Client: The target is an RNA 2',3'-cyclic phosphodiesterase from Bacteria candidate phyla, possibly a single domain.

Target sequence: MTSRMLFAALTFDARSVARLLTIQHDLPLPRDMFRLIGERMLHLTLAYYGPTQPEREKRILETLTTIRRHQTPQLRVDSVLLLPSRTSPRVVTLGVEATEALTSLNELAQIEASDAFLPHVTLARLTSSALEGHPLRLQPHIRALSTYNIEPFSLYPETVTLFESVRKGDTTYVPITVYPLS

Starting minibinder: MRRALEEFMEEHPELFEKFEKFFRYYRGDEDFEDFIENFTKEDFKEMKSILKKRASSSGASKRYRERIKNRLKFLDLLEKYLEKLEERERRER

Modelled complex:
Amino acid sequence: MTSRMLFAALTFDARSVARLLTIQHDLPLPRDMFRLIGERMLHLTLAYYGPTQPEREKRILETLTTIRRHQTPQLRVDSVLLLPSRTSPRVVTLGVEATEALTSLNELAQIEASDAFLPHVTLARLTSSALEGHPLRLQPHIRALSTYNIEPFSLYPETVTLFESVRKGDTTYVPITVYPLS
Amino acid sequence: MRRALEEFMEEHPELFEKFEKFFRYYRGDEDFEDFIENFTKEDFKEMKSILKKRASSSGASKRYRERIKNRLKFLDLLEKYLEKLEERERRER
């Protein structure tokens, strides 16, 4: 095991996290079908690096140290998104506008060019039970989530953090390096 | 679609790596093998629809819209390639 699964993400201030937890609680996410993302794991991914050798990890760290020089973006939440699709969902997320400032941070965080960025904050994952069960059990919840109207609001990023994604039964995110934002 | 994706992975591993990185980001860091097992043509359509909708939002930058346009082209080409693989499999056995 010579590589680590890495990604860089924005984390949020305490008020933003409290707001996210409130929405997570208010959404129709019964626990037999949805596993909620924990308070310490809430984030907005800037760049997914995937399996990373130590040499490439060093380049990532150097790149991330420059991000603090850029203006901290406002993160405007405007929707509930079911990804990858409403017909075959895997995660329930909040969509975030891809503003110029946020797009610039994504571009700075990438080591290799990427053609895609769909900024979002994951609130819940579907369980194996939900995925393996009869589709009619899941459909009313998908409909409720798909028609949920969210009043737009702001999240306030507090850090850029390099995370390792560790699979030990469930996936957990271990902060490797934290870069405070001002 | 799953068999075509598996064959695509075997035949074009470097191009598949680009596809894999996109989908891991798109879905978060969920197990990519679970993704392959459950991926459908409807997922292609919805992914393209979501990307188009987000690129059309009033807050989306011009640079972001151009990047999404390129991603949509990639998804279109990949979808056509996978359809050809499925058609070939039906003819051969």
């Amino acid at each position: 095991m010579t590589s680590r699964m890495l990604f860089a993400a924005l984390t949020f201030d305490a008020r933003s996290v409290a707001r996210l937890l409130t929405i997570q609680h208010d959404l129709p996410l019964p626990r037999d079908m949805f596993r909620l993302i924990g308070e310490r794991m809430l984030h907005l991914t800037l760049a997914y690096y995937g399996p990373t050798q130590p040499e490439r990890e060093k380049r990532i760290l150097e790149t991330l140290t420059t991000i603090r020089r850029h203006q901290t973006p406002q993160l405007r939440v405007d929707s509930v998104l079911l990804l990858p699709s409403r017909t075959s969902p895997r995660v329930v997320t909040l969509g975030v506008e891809a503003t110029e400032a946020l797009t610039s941070l994504n571009e700075l965080a990438q080591i290799e060019a990427s053609d895609a960025f769909l900024p979002h904050v994951t609130l819940a994952r579907l369980t194996s039970s939900a995925l393996e069960g009869h589709p009619l059990r899941l459909q009313p919840h998908i409909r409720a989530l798909s028609t949920y109207n969210i009043e737009p609001f702001s999240l306030y990023p507090e850090t850029v953090t390099l995370f390792e994604s560790v699979r030990k039964g469930d996936t957990t995110y271990v902060p490797i390096t934290v870069y405070p934002l001002s | 679609m799953r068999r075509a994706l598996e064959e695509f992975m075997e035949e074009h591993p470097e191009l598949f790596e680009k596809f894999e990185k996109f989908f891991r980001y798109y879905r978060g860091d969920e197990d990519f093998e679970d993704f392959i097992e459950n991926f459908t043509k409807e997922d292609f359509k919805e992914m393209k629809s979501i990307l188009k909708k987000r690129a059309s939002s009033s807050g989306a930058s011009k640079r972001y819209r151009e990047r999404i346009k390129n991603r949509l082209k990639f998804l279109d080409l990949l979808e056509k390639y996978l359809e050809k693989l499925e058609e070939r499999e039906r003819r051969e056995r």

Consultant: All structures and effects here are predicted by modelling, without experimental testing.

Client: What happens with aspartate in place of the binder's Thr40 and methionine in place of Arg54?

Consultant: Predicted affinity falls, and the candidate has no reliable pose. Loop residue Thr40 only grazes the target, whereas helical Arg54 pairs with target Asp78 and hydrogen-bonds to the Val96 backbone. Methionine can do neither, a plausible cause, though the mutations aren't separated.

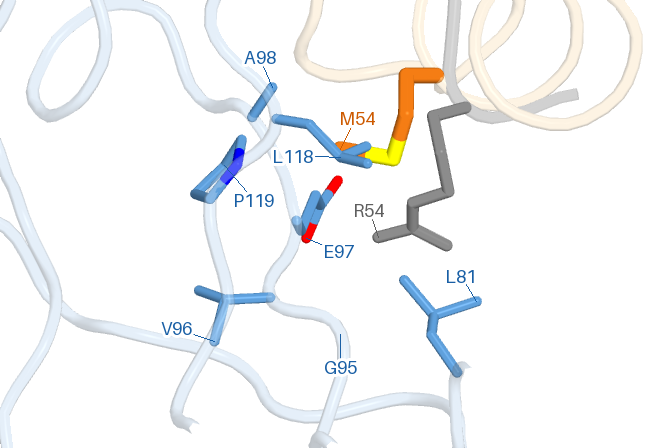
Methionine in place of Arg54 near target Val96 and Leu118, with the old side chain gray, the new orange and target residues blue. In every panel, a dashed line is a polar contact in that particular model; some don't hold up in repeat predictions, and the text doesn't count them.

Client: And leucine in place of Ser61?

Consultant: The modelled interaction gets weaker. In the parent, the best design so far, this loop serine makes a backbone hydrogen bond with target Ala98. Leucine rests against target Thr99 and Glu100 but loses that bond, perhaps because its bulk shifts the loop.

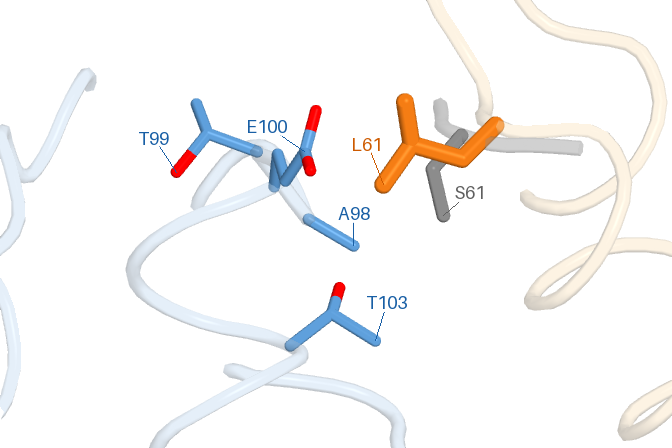
Leucine in place of Ser61, beside target Ala98, Thr99 and Glu100.

Client: Glutamine in place of Glu46?

Consultant: Predicted affinity hardly moves. Neutral glutamine, in the fourth helix, keeps contact with target Ser85 but gives up the salt bridge to Arg86, suggesting that this exposed pairing adds little.

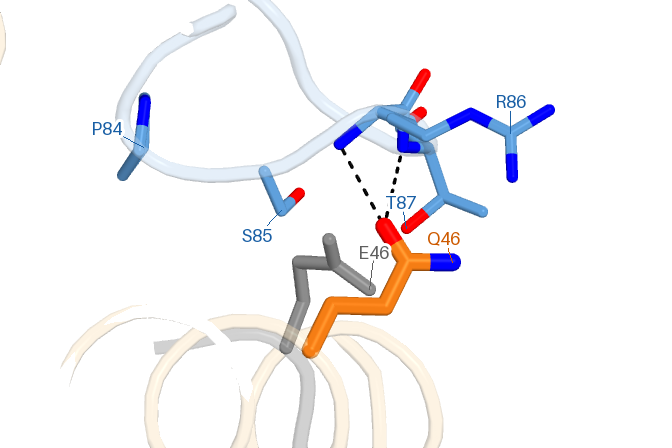
Glutamine in place of Glu46, by target Ser85 and Arg86.

Client: Tyrosine in place of Phe22, with lysine in place of Glu46?

Consultant: This is a far poorer predicted binder, with no dependable placement. Lysine would bring positive charge toward target Arg86, while tyrosine adds a hydroxyl where Phe22 lies against target Ala116. Either could be responsible.

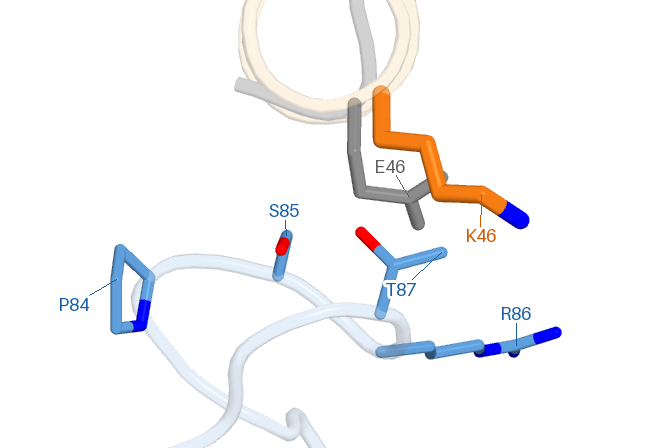
Lysine in place of Glu46, near target Ser85 and Arg86.

Client: Histidine in place of Tyr25 and glycine in place of Tyr64?

Consultant: The modelled interaction gets much weaker, and the pose is uncertain. From separate helices, both tyrosines press against target Phe117 and hydrogen-bond to the backbone, Tyr25 at target Leu118 and Tyr64 at Phe117. Shrinking one ring and removing the other probably strips away a central anchor.

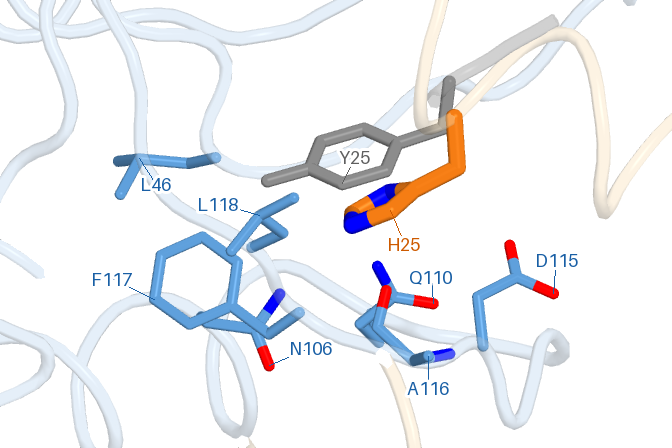
Histidine in place of Tyr25, with target Ala116, Phe117 and Leu118.

Client: Aspartate in place of Glu46?

Consultant: Predicted affinity rises, making this candidate the parent. Aspartate keeps the salt bridge to target Arg86 and adds a hydrogen bond to its backbone, while binder Asp43 gains contacts with target Thr87 and Ser88. The shorter side chain seems to fit this loop more snugly.

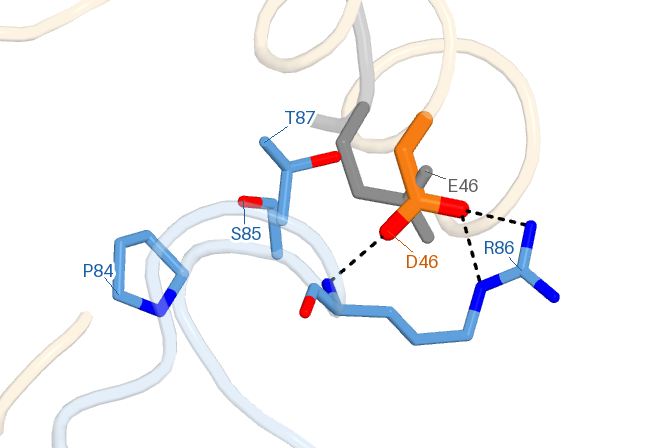
Aspartate in place of Glu46, against the target loop from Pro84 to Thr87.

Client: Alanine in place of Phe35, plus threonine in place of Asp46?

Consultant: Predicted affinity falls sharply, leaving no trustworthy pose. Alanine cannot cover target Pro84 and Arg90 as the third helix's phenylalanine does. Threonine removes the charge facing target Arg86 and suits helices poorly. Their shares of the loss are unknown.

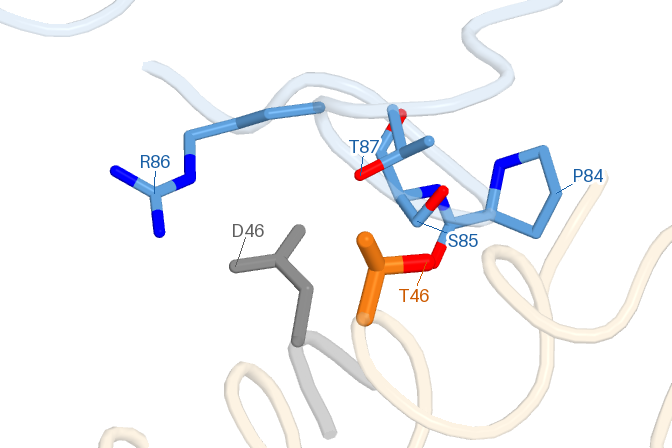
Threonine in place of Asp46 near target Ser85 and Arg86, with the candidate overlaid on the parent's pose.

Client: Asparagine in place of Asp43 and histidine in place of Arg63?

Consultant: That gives a poorer predicted binder. Asparagine still hydrogen-bonds to target Ser85 and Ser88. Histidine, in the fifth helix, hydrogen-bonds to target Glu107 but loses arginine's salt bridges to Glu100 and Glu107. I suspect that loss, since this acidic helix should favor a long, positive side chain.

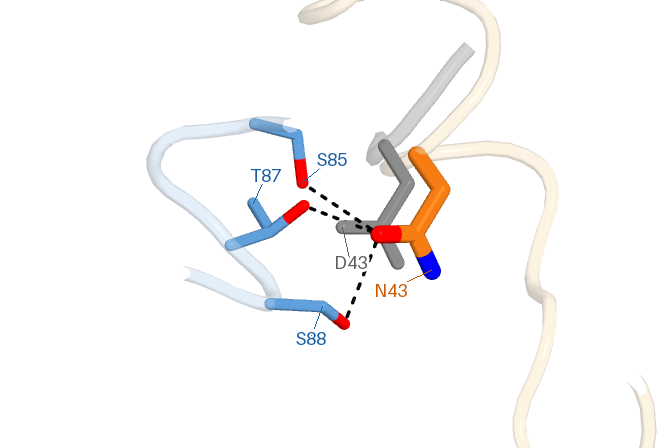
Asparagine in place of Asp43, among target Ser85, Thr87 and Ser88.

Client: Aspartate in place of Ser58, with tryptophan in place of Arg71?

Consultant: The modelled interaction is about as strong as before. Loop position 58 goes from brushing target Glu97 to having no lasting contact. Tryptophan keeps arginine's contact with target Ala116 and moves the backbone hydrogen bond from there to Asp115, apparently an even trade.

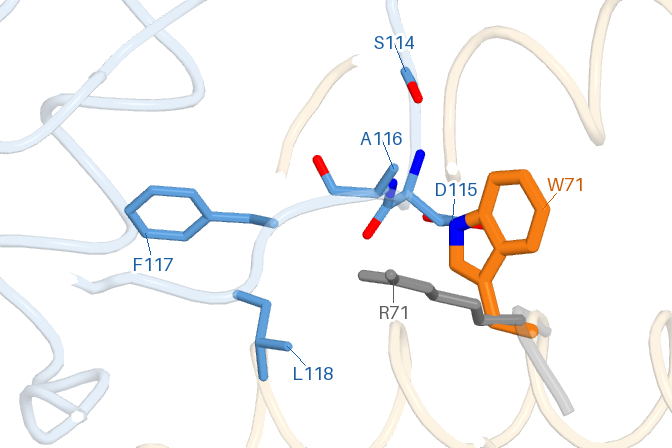
Tryptophan in place of Arg71, beside target Asp115 and Ala116.

Client: Tyrosine in place of Gly28 and alanine in place of Asp46?

Consultant: Predicted affinity stays roughly level, so the parent stands. Where glycine offers almost nothing, tyrosine reaches from its loop to target Phe7, Tyr48 and Tyr173 and hydrogen-bonds to Thr45. Alanine loses the bonds to target Arg86. A gain and a loss may cancel, or both may be small.

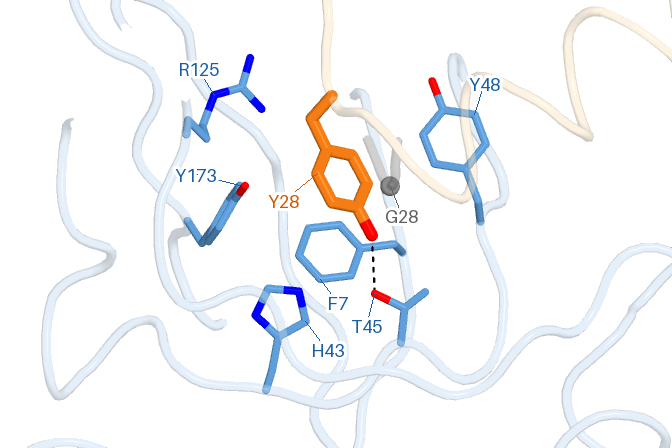
Tyrosine in place of Gly28 among target Phe7, Thr45, Tyr48 and Tyr173, with the parent overlaid on the new pose.

Client: Lysine in place of Asp46 and phenylalanine in place of Arg67?

Consultant: The candidate is a much poorer predicted binder and cannot be placed with confidence. Helical Arg67 bridges target Glu107 and Asp115 and hydrogen-bonds to Asn106, which phenylalanine cannot do. Lysine again risks repelling target Arg86, so both are suspects.

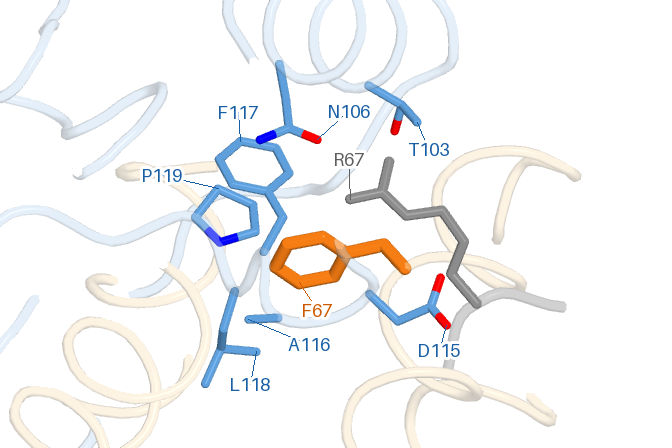
Phenylalanine in place of Arg67 near target Asn106 and Asp115, with the candidate overlaid on the parent's pose.

Client: Glutamine in place of Tyr26 and lysine in place of Ser58?

Consultant: The modelled interaction gets stronger, and both mutations carry forward. Glutamine, in the second helix, touches target Leu83, Pro84 and Leu118 just as tyrosine does, and lysine finds no stable partner. Binder Tyr25 gains contact with target Tyr48, but the contacts don't clearly explain the improvement.

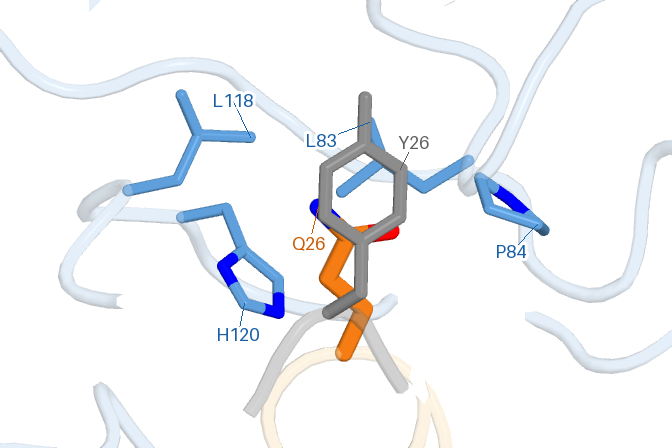
Glutamine in place of Tyr26, against target Leu83, Pro84 and Leu118.

Client: Lysine in place of Gly28, with histidine in place of Arg71?

Consultant: It is an equally good predicted binder, more or less. Lysine lies along target Phe7 and Tyr48 and hydrogen-bonds to His43 and Thr45. Histidine stays on target Ala116 without arginine's backbone bond. Again, filling the space at position 28 brings no net gain.

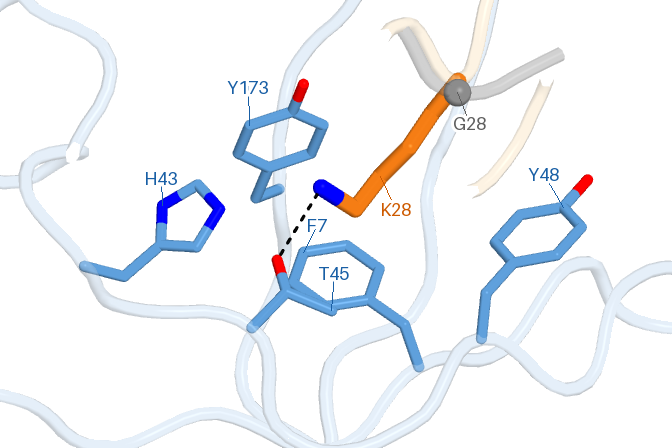
Lysine in place of Gly28, near target Phe7, His43, Thr45 and Tyr48.

Client: Isoleucine in place of Arg27 and arginine in place of Ser49?

Consultant: Predicted affinity rises, and this becomes the parent. Arg27, in the second helix, sits close to the likewise positive target Arg125. Isoleucine nestles against target Pro84 and Arg90, and its backbone hydrogen-bonds to Arg125, which also pairs with binder Asp31. Relieved repulsion may help, but Arg49 arrives too, touching target Arg86 despite their like charges where serine has no regular contact.

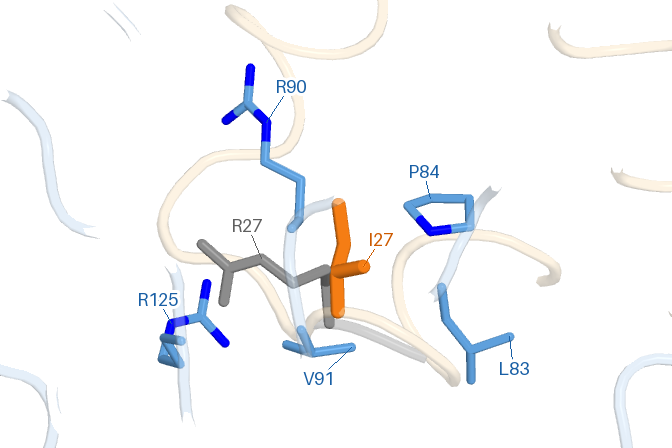
Isoleucine in place of Arg27, with target Pro84, Arg90 and Arg125.

Client: Serine in place of Asp46?

Consultant: Predicted affinity is essentially unchanged, and the parent stays. Serine loses the salt bridge but keeps the hydrogen bond to the backbone of target Arg86, suggesting that fit matters more here than negative charge.

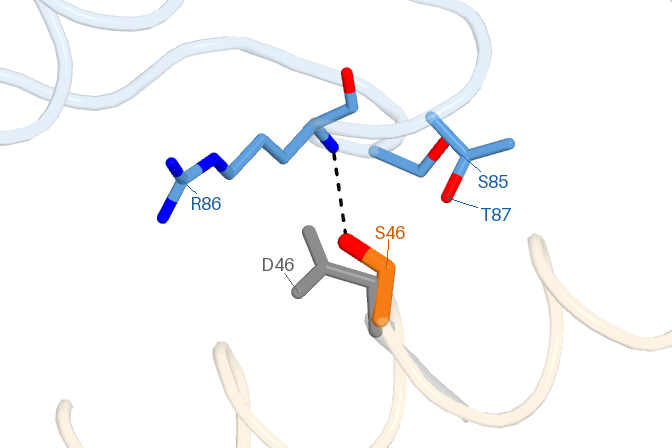
Serine in place of Asp46, beside target Ser85 and Arg86.

Client: Which design is best overall?

Consultant: The one carrying Gln26, Ile27, Asp46, Arg49 and Lys58. It is a far better predicted binder than the start, with a confidently modelled interface.

Its sequence: MRRALEEFMEEHPELFEKFEKFFRYQIGDEDFEDFIENFTKEDFKDMKRILKKRASSKGASKRYRERIKNRLKFLDLLEKYLEKLEERERRER

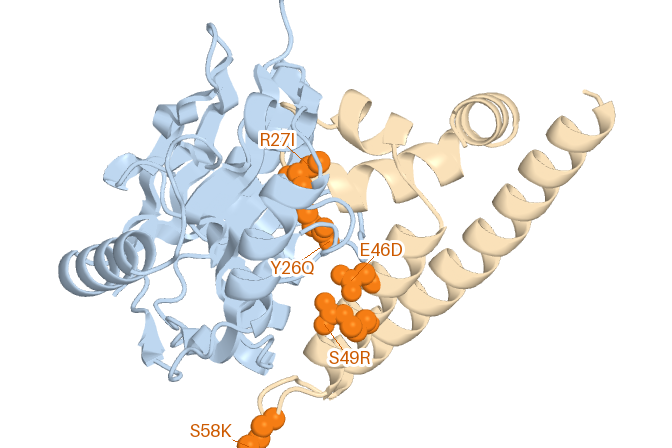
The final complex, with the target pale blue, the binder pale orange and side chains that differ from the start as orange spheres.

Client: What does this target want from a binder?

Consultant: The predictions favor keeping aromatic Tyr25 and Tyr64 around target Phe117, and Phe35 over target Pro84. They favor arginines at binder positions 54, 63 and 67, facing the target's acidic Asp78, Glu100, Glu107 and Asp115, and uncharged isoleucine at 27 near target Arg125. That evidence comes from paired mutations, so individual roles are inferred.

Single mutations support serine over bulky leucine at binder position 61, and a short hydrogen-bonding residue, aspartate or serine, at 46. Positions 28, 58 and 71 appear tolerant, and 26 needs no ring. The predictions argue against lysine at 46, though it never appears alone, and against removing the aromatic anchors or the arginines that meet the target's acids.